Student: The target is the PTS system oligo-beta-mannoside-specific EIIA component: MGELERVAFQIIAAVGEARSCYVEAIHAAKEHDFGRAQELMDKGEQEFYRGHDAHTGLIQREAGGDPIAMNLMLAHAEDQLMSAETFRAVAVELIDMCKCLPEA

The starting nanobody, numbered sequentially, is: QVQLVESGGGLVRPGGSLRLSCAASGSSSIFNAMGWYRQAPGKQRELVARIFKNGNATYADSVKGRFTISRDNAKNAVYLQMNSLKPEDTAVYYCNALLMDITLEEYWGQGTQVTVSS

The two are predicted to dock like this:
Amino acid sequence: MGELERVAFQIIAAVGEARSCYVEAIHAAKEHDFGRAQELMDKGEQEFYRGHDAHTGLIQREAGGDPIAMNLMLAHAEDQLMSAETFRAVAVELIDMCKCLPEA
Amino acid sequence: QVQLVESGGGLVRPGGSLRLSCAASGSSSIFNAMGWYRQAPGKQRELVARIFKNGNATYADSVKGRFTISRDNAKNAVYLQMNSLKPEDTAVYYCNALLMDITLEEYWGQGTQVTVSS
């Protein structure tokens, strides 16, 4: 596995973990466990930043004169970053909505 | 137009201490994370420490126990207390701030030189 593929996998894995944390946070909010929901949202953010940091490393490499050829795996890593960003925003709103709902 | 302004760098002998400060202007939002990176000549920029809005912090292994990161959410400021400094800590230190509303926005300071030398 080449270096670029390893970085792409690192990004995908980190943001996938972030997205899983956000889903679990929504689950906790539906049960009115807002403390656990916040812990999971915080964990998801930390995992997302791991993916972002790996991606920033690629940007710095390209800015330093080592061009990076785009391939399908890198494109997938890019779309997974955007997906996790958007999903977090939606999760925040869903958790807020749960706070307005009566306890089951 | 968010701007990060660093201060506190300088020349210090091994075993000494420095405190770096970074203040943000141009943002009314509290950053989700703030931190410090460093870059020594010929090396890649590396994360030194990051502190989240909730006060949790992460550190590079090479600085654990010697450096302490803290933040003031009301001022959107971050601080790095560097104790027991070593020549290996010599680098340009960059303030970093992350704002995550819908998408991630990342801001960098201009860097401040820290030199640890006999």

Tutor: All structures and binding outcomes here are computed predictions, untested by experiment.

Student: In the first trial, does R50Y/M100Q make a worse binder than the start?

Tutor: Yes, far worse in the prediction. Binder R50 originally forms a salt bridge with target D53, while binder M100 rests against target F48 and R88. The variant cannot be placed reliably, and neither mutation can be singled out.

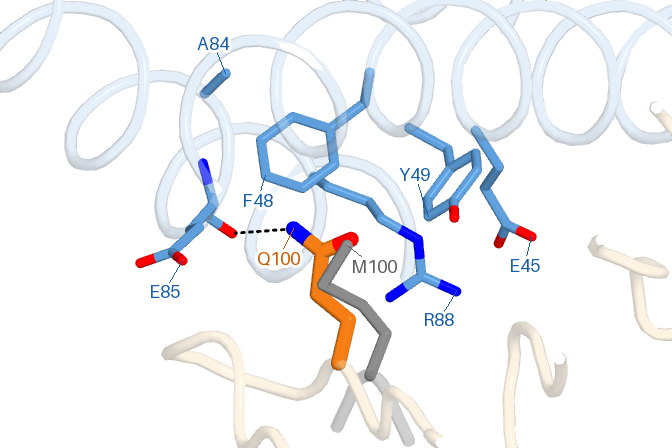
M100Q is shown near target F48 and R88, with the old side chain gray, the new one orange and target residues blue. The close-ups each come from a single predicted structure, whose polar contacts are dashed; the text follows the consensus of the predictions, so the two can differ.

Student: Does N32L/T103Y cost us any binding?

Tutor: Yes, predicted binding falls. Leucine touches target E45 but cannot keep asparagine's hydrogen bond, while tyrosine, like threonine, meets target E85. The salt bridge to target D53 also disappears, so lost polar contacts may be responsible.

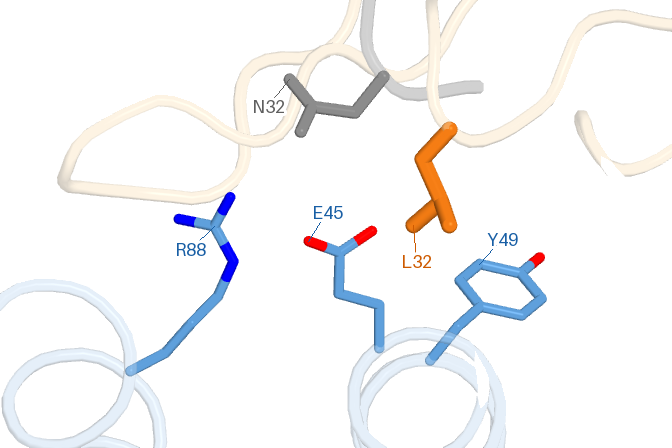
N32L is shown with target E45, Y49 and R88.

Student: Would L98F/E106R hurt the binder's grip?

Tutor: Yes, it is expected to weaken greatly. Binder L98 originally touches target Y49, and binder E106 hydrogen-bonds to target H52. No dependable pose emerges to show what replaces those contacts.

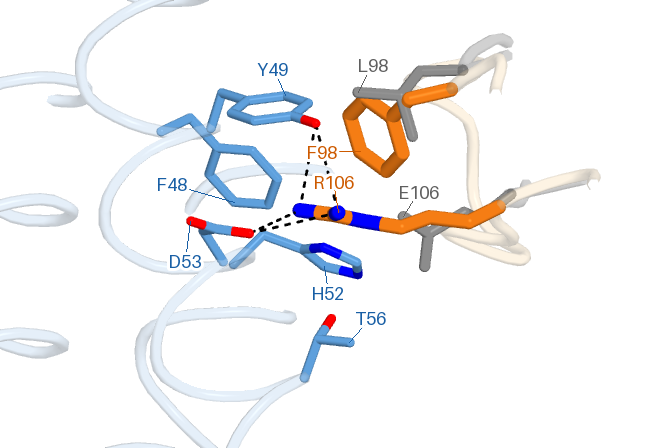
L98F/E106R is shown with target Y49, H52 and D53.

Student: In which direction does E106V push binding?

Tutor: Downward, in the model. Valine only grazes target H52 and cannot hydrogen-bond to it, suggesting that glutamate's reach and polar tip matter in this part of CDR3.

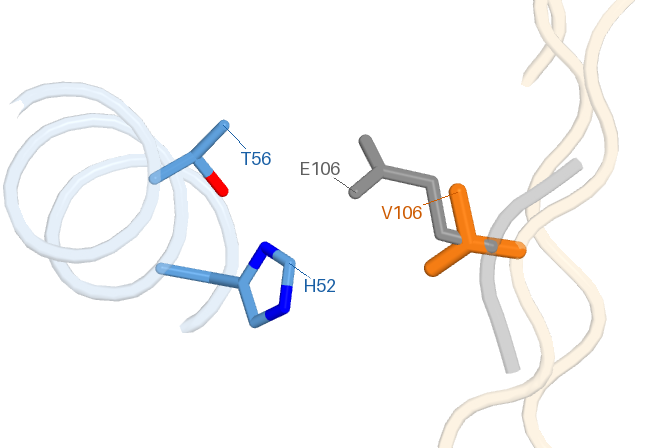
E106V is shown with target H52 and T56.

Student: What's the verdict on L98F/L104R?

Tutor: Strongly unfavourable for predicted binding. Binder L104 originally nestles against target F48 and H52. A charge may suit that aromatic patch poorly, but the variant has no reliable pose to confirm it.

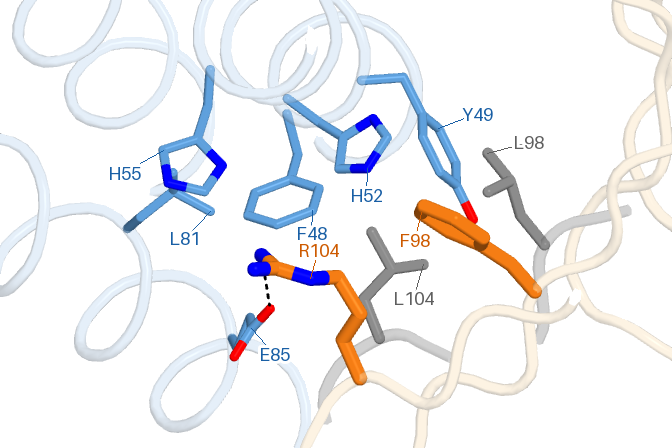
L98F/L104R is shown with target F48, Y49, H52 and E85.

Student: Predict which way M100W shifts affinity.

Tutor: Upward; predicted affinity rises, and this becomes the incumbent. The CDR3 tryptophan keeps methionine's contacts with target F48 and R88, adds target E45, Y49 and E85, and hydrogen-bonds to that tyrosine. Its broad ring seems to outweigh the hydrogen bonds lost to target E45 and R88.

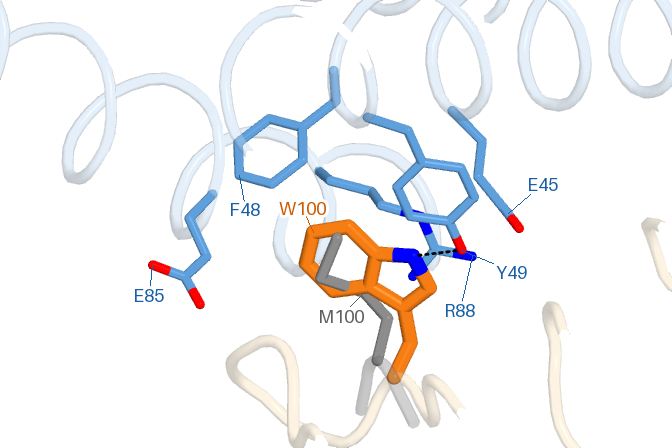
M100W is shown with target F48, Y49, E85 and R88.

Student: Is the binder worse after L104R than the incumbent is?

Tutor: Yes, it is predicted to bind worse. Arginine gains a salt bridge to target E85 and a hydrogen bond to target H52, but leucine's backbone bond to that glutamate goes, as does binder Y37's bond to target D53. Burying a charge may cost more than the new pairing repays.

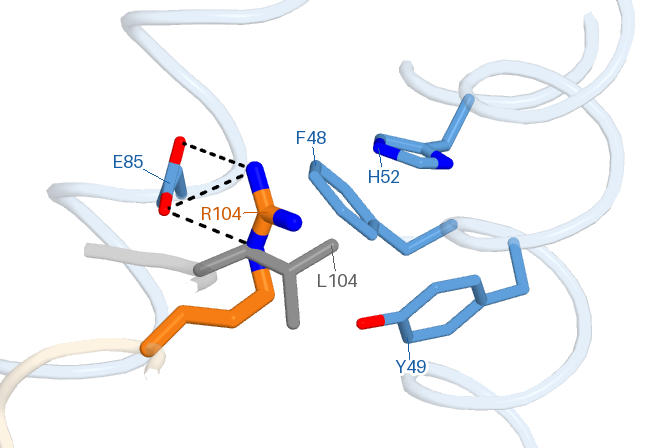
L104R is shown with target F48, Y49, H52 and E85.

Student: Does S28I/F52N cost us anything?

Tutor: Yes, some modelled binding is lost. Binder position 28 makes no lasting contact either way. In CDR2, phenylalanine lies against target Q46 and Y49, whereas asparagine only brushes target D42 and E45. Binder W100 also loses its hydrogen bond to target Y49, so looser contact around that ring is a plausible cause.

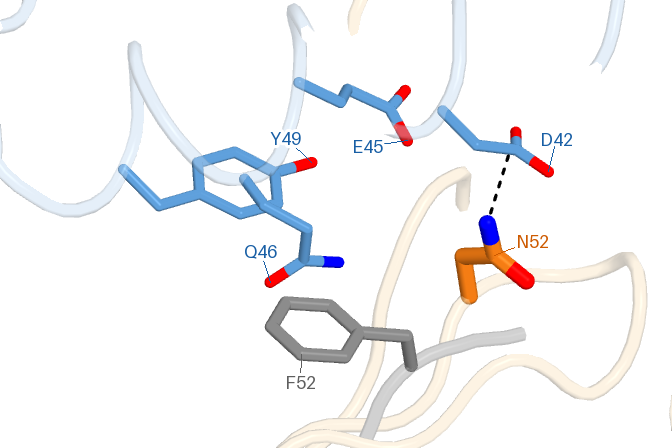
F52N is shown with target D42, E45, Q46 and Y49.

Student: Would R50Y/T103Y hurt the grip?

Tutor: Yes, it would weaken predicted binding. Binder Y50 still meets target Y49 but cannot replace arginine's salt bridge to target D53, and binder Y103 scarcely reaches target E85. The missing charge is a likely contributor, though it isn't isolated.

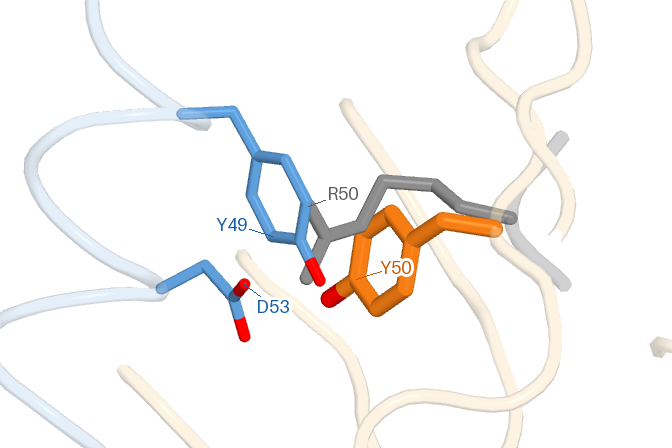
R50Y is shown with target Y49 and D53.

Student: In which direction does L98F/T103G push binding?

Tutor: Upward, by prediction, and both join W100 in the incumbent. Binder F98 spans target Y49 and H52, where leucine packs against only the tyrosine. Glycine largely gives up threonine's contact with target E85, but may let CDR3 settle. The credit is shared, though the earlier L98F losses now seem to reflect their arginine partners or the different background.

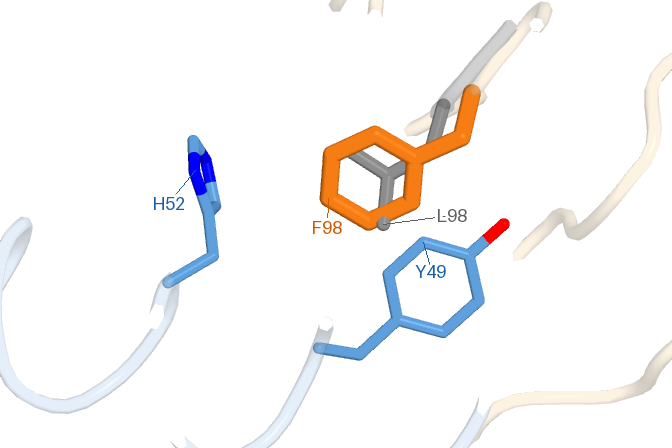
L98F is shown with target Y49 and H52.

Student: What's the verdict on F98W?

Tutor: Unfavourable, with much weaker predicted binding. Tryptophan still touches target Y49 and H52, but binder L104 loses its packing against both, and binder W100 against the tyrosine. The larger ring probably crowds its neighbours.

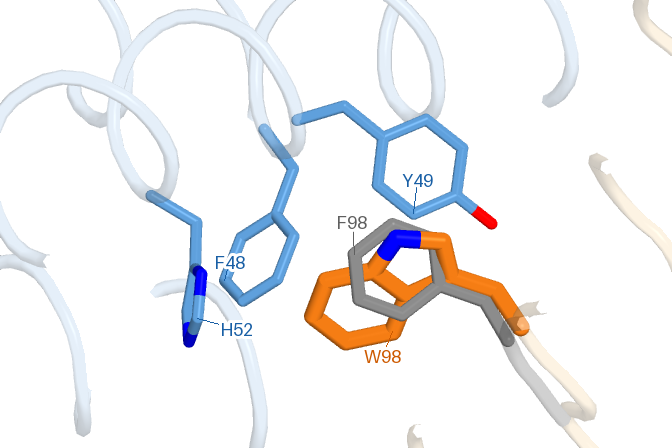
F98W is shown with target F48, Y49 and H52.

Student: Predict how F52Y/W100M shifts affinity.

Tutor: Downward; affinity is expected to drop. Binder Y52 keeps phenylalanine's contacts with target Q46 and Y49. Methionine restores a backbone bond to target R88 but lacks tryptophan's contact with target E85 and hydrogen bond to target Y49, which probably matters more.

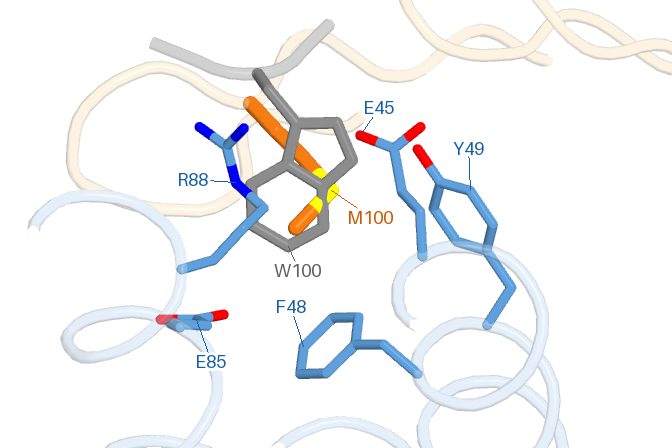
W100M is shown with target F48, Y49, E85 and R88.

Student: Is the binder worse after F52N/T58E?

Tutor: No, it is predicted to bind better and becomes the incumbent. Binder N52 again surrenders the aromatic packing, but position 58, previously without a steady contact, now touches and hydrogen-bonds to target Q46. Binder N54 also bonds to target D42. Since F52N loses alongside S28I, glutamate may be compensating, although the background has changed too.

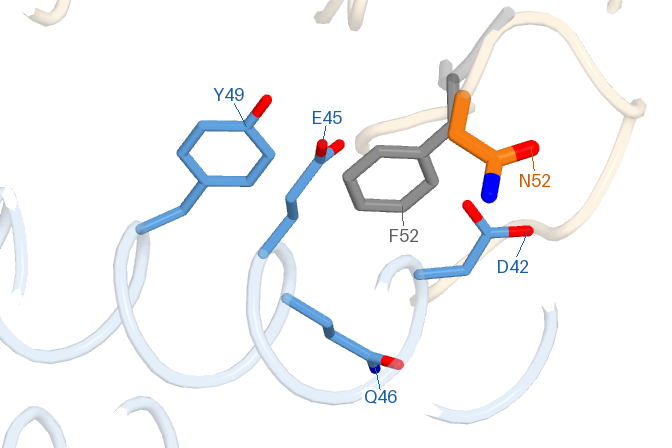
F52N is shown with target D42, E45, Q46 and Y49.

Student: Does N32F/N52I cost us any binding?

Tutor: Yes, a great deal in the prediction. Both positions go from glancing contact to packing against target Q46 and Y49, and binder K53 gains salt bridges. Yet binder Y37 and N54 lose their hydrogen bonds to target D53 and D42, respectively. The added bulk in CDR1 and CDR2 may shift the binder off those anchors.

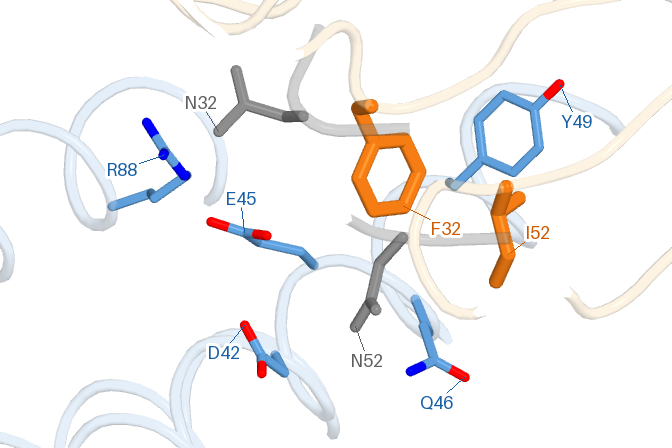
N32F/N52I is shown with target D42, E45, Q46 and Y49.

Student: Would W100M/I102Y hurt the grip?

Tutor: Yes, modelled binding weakens. Methionine again lacks the hydrogen bond to target Y49, and here loses target E45 and E85 as well. Binder I102 only skims the target, and tyrosine there finds no steady partner to compensate.

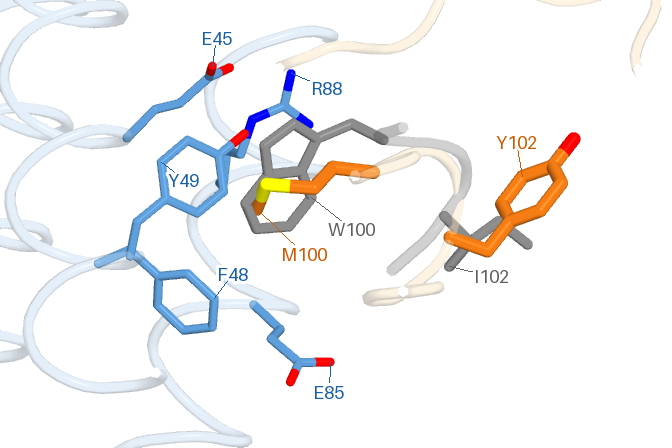
W100M/I102Y is shown with target E45, Y49, E85 and R88.

Student: In which direction does E58L/L104H push binding?

Tutor: Sharply downward, as computed. Binder L58 loses glutamate's hold on target Q46. Binder H104 retains target F48 and hydrogen-bonds to target E85, but gives up leucine's packing against target Y49 and H52. Either loss could contribute.

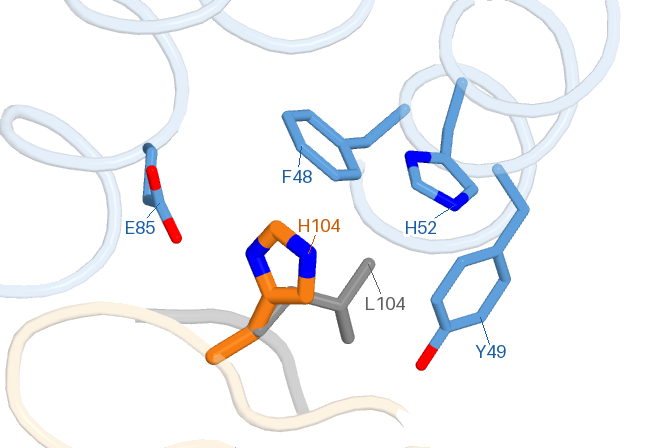
L104H is shown with target F48, Y49, H52 and E85.

Student: Which design is best overall?

Tutor: The one carrying F52N/T58E/L98F/M100W/T103G, which has a confidently modelled interface and is predicted to bind far better than the start: QVQLVESGGGLVRPGGSLRLSCAASGSSSIFNAMGWYRQAPGKQRELVARINKNGNAEYADSVKGRFTISRDNAKNAVYLQMNSLKPEDTAVYYCNAFLWDIGLEEYWGQGTQVTVSS

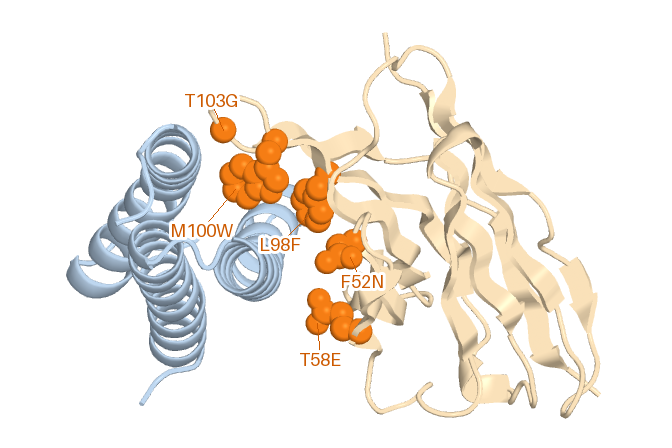
The final complex is shown with the target pale blue, the binder pale orange and side chains that differ from the start as orange spheres.

Student: What does this target want from a binder?

Tutor: The predictions favour a fitted hydrophobic CDR3 over the helical patch of target F48, Y49 and H52: tryptophan at binder position 100, phenylalanine at 98 and leucine at 104. Around it they favour polar partners, with binder R50 and framework Y37 on target D53, binder E106 on target H52, binder E58 on target Q46 and binder N54 on target D42. Binder G103 and N52 are supported only alongside their accompanying mutations.

In the binder, the predictions argue against oversizing position 98, returning to methionine at 100, or placing arginine at 104 or valine at 106. Paired mutations also caution against removing R50 or E58, or making 32 and 52 bulky and greasy together. New contacts seem to help most when the central packing and its polar anchors survive.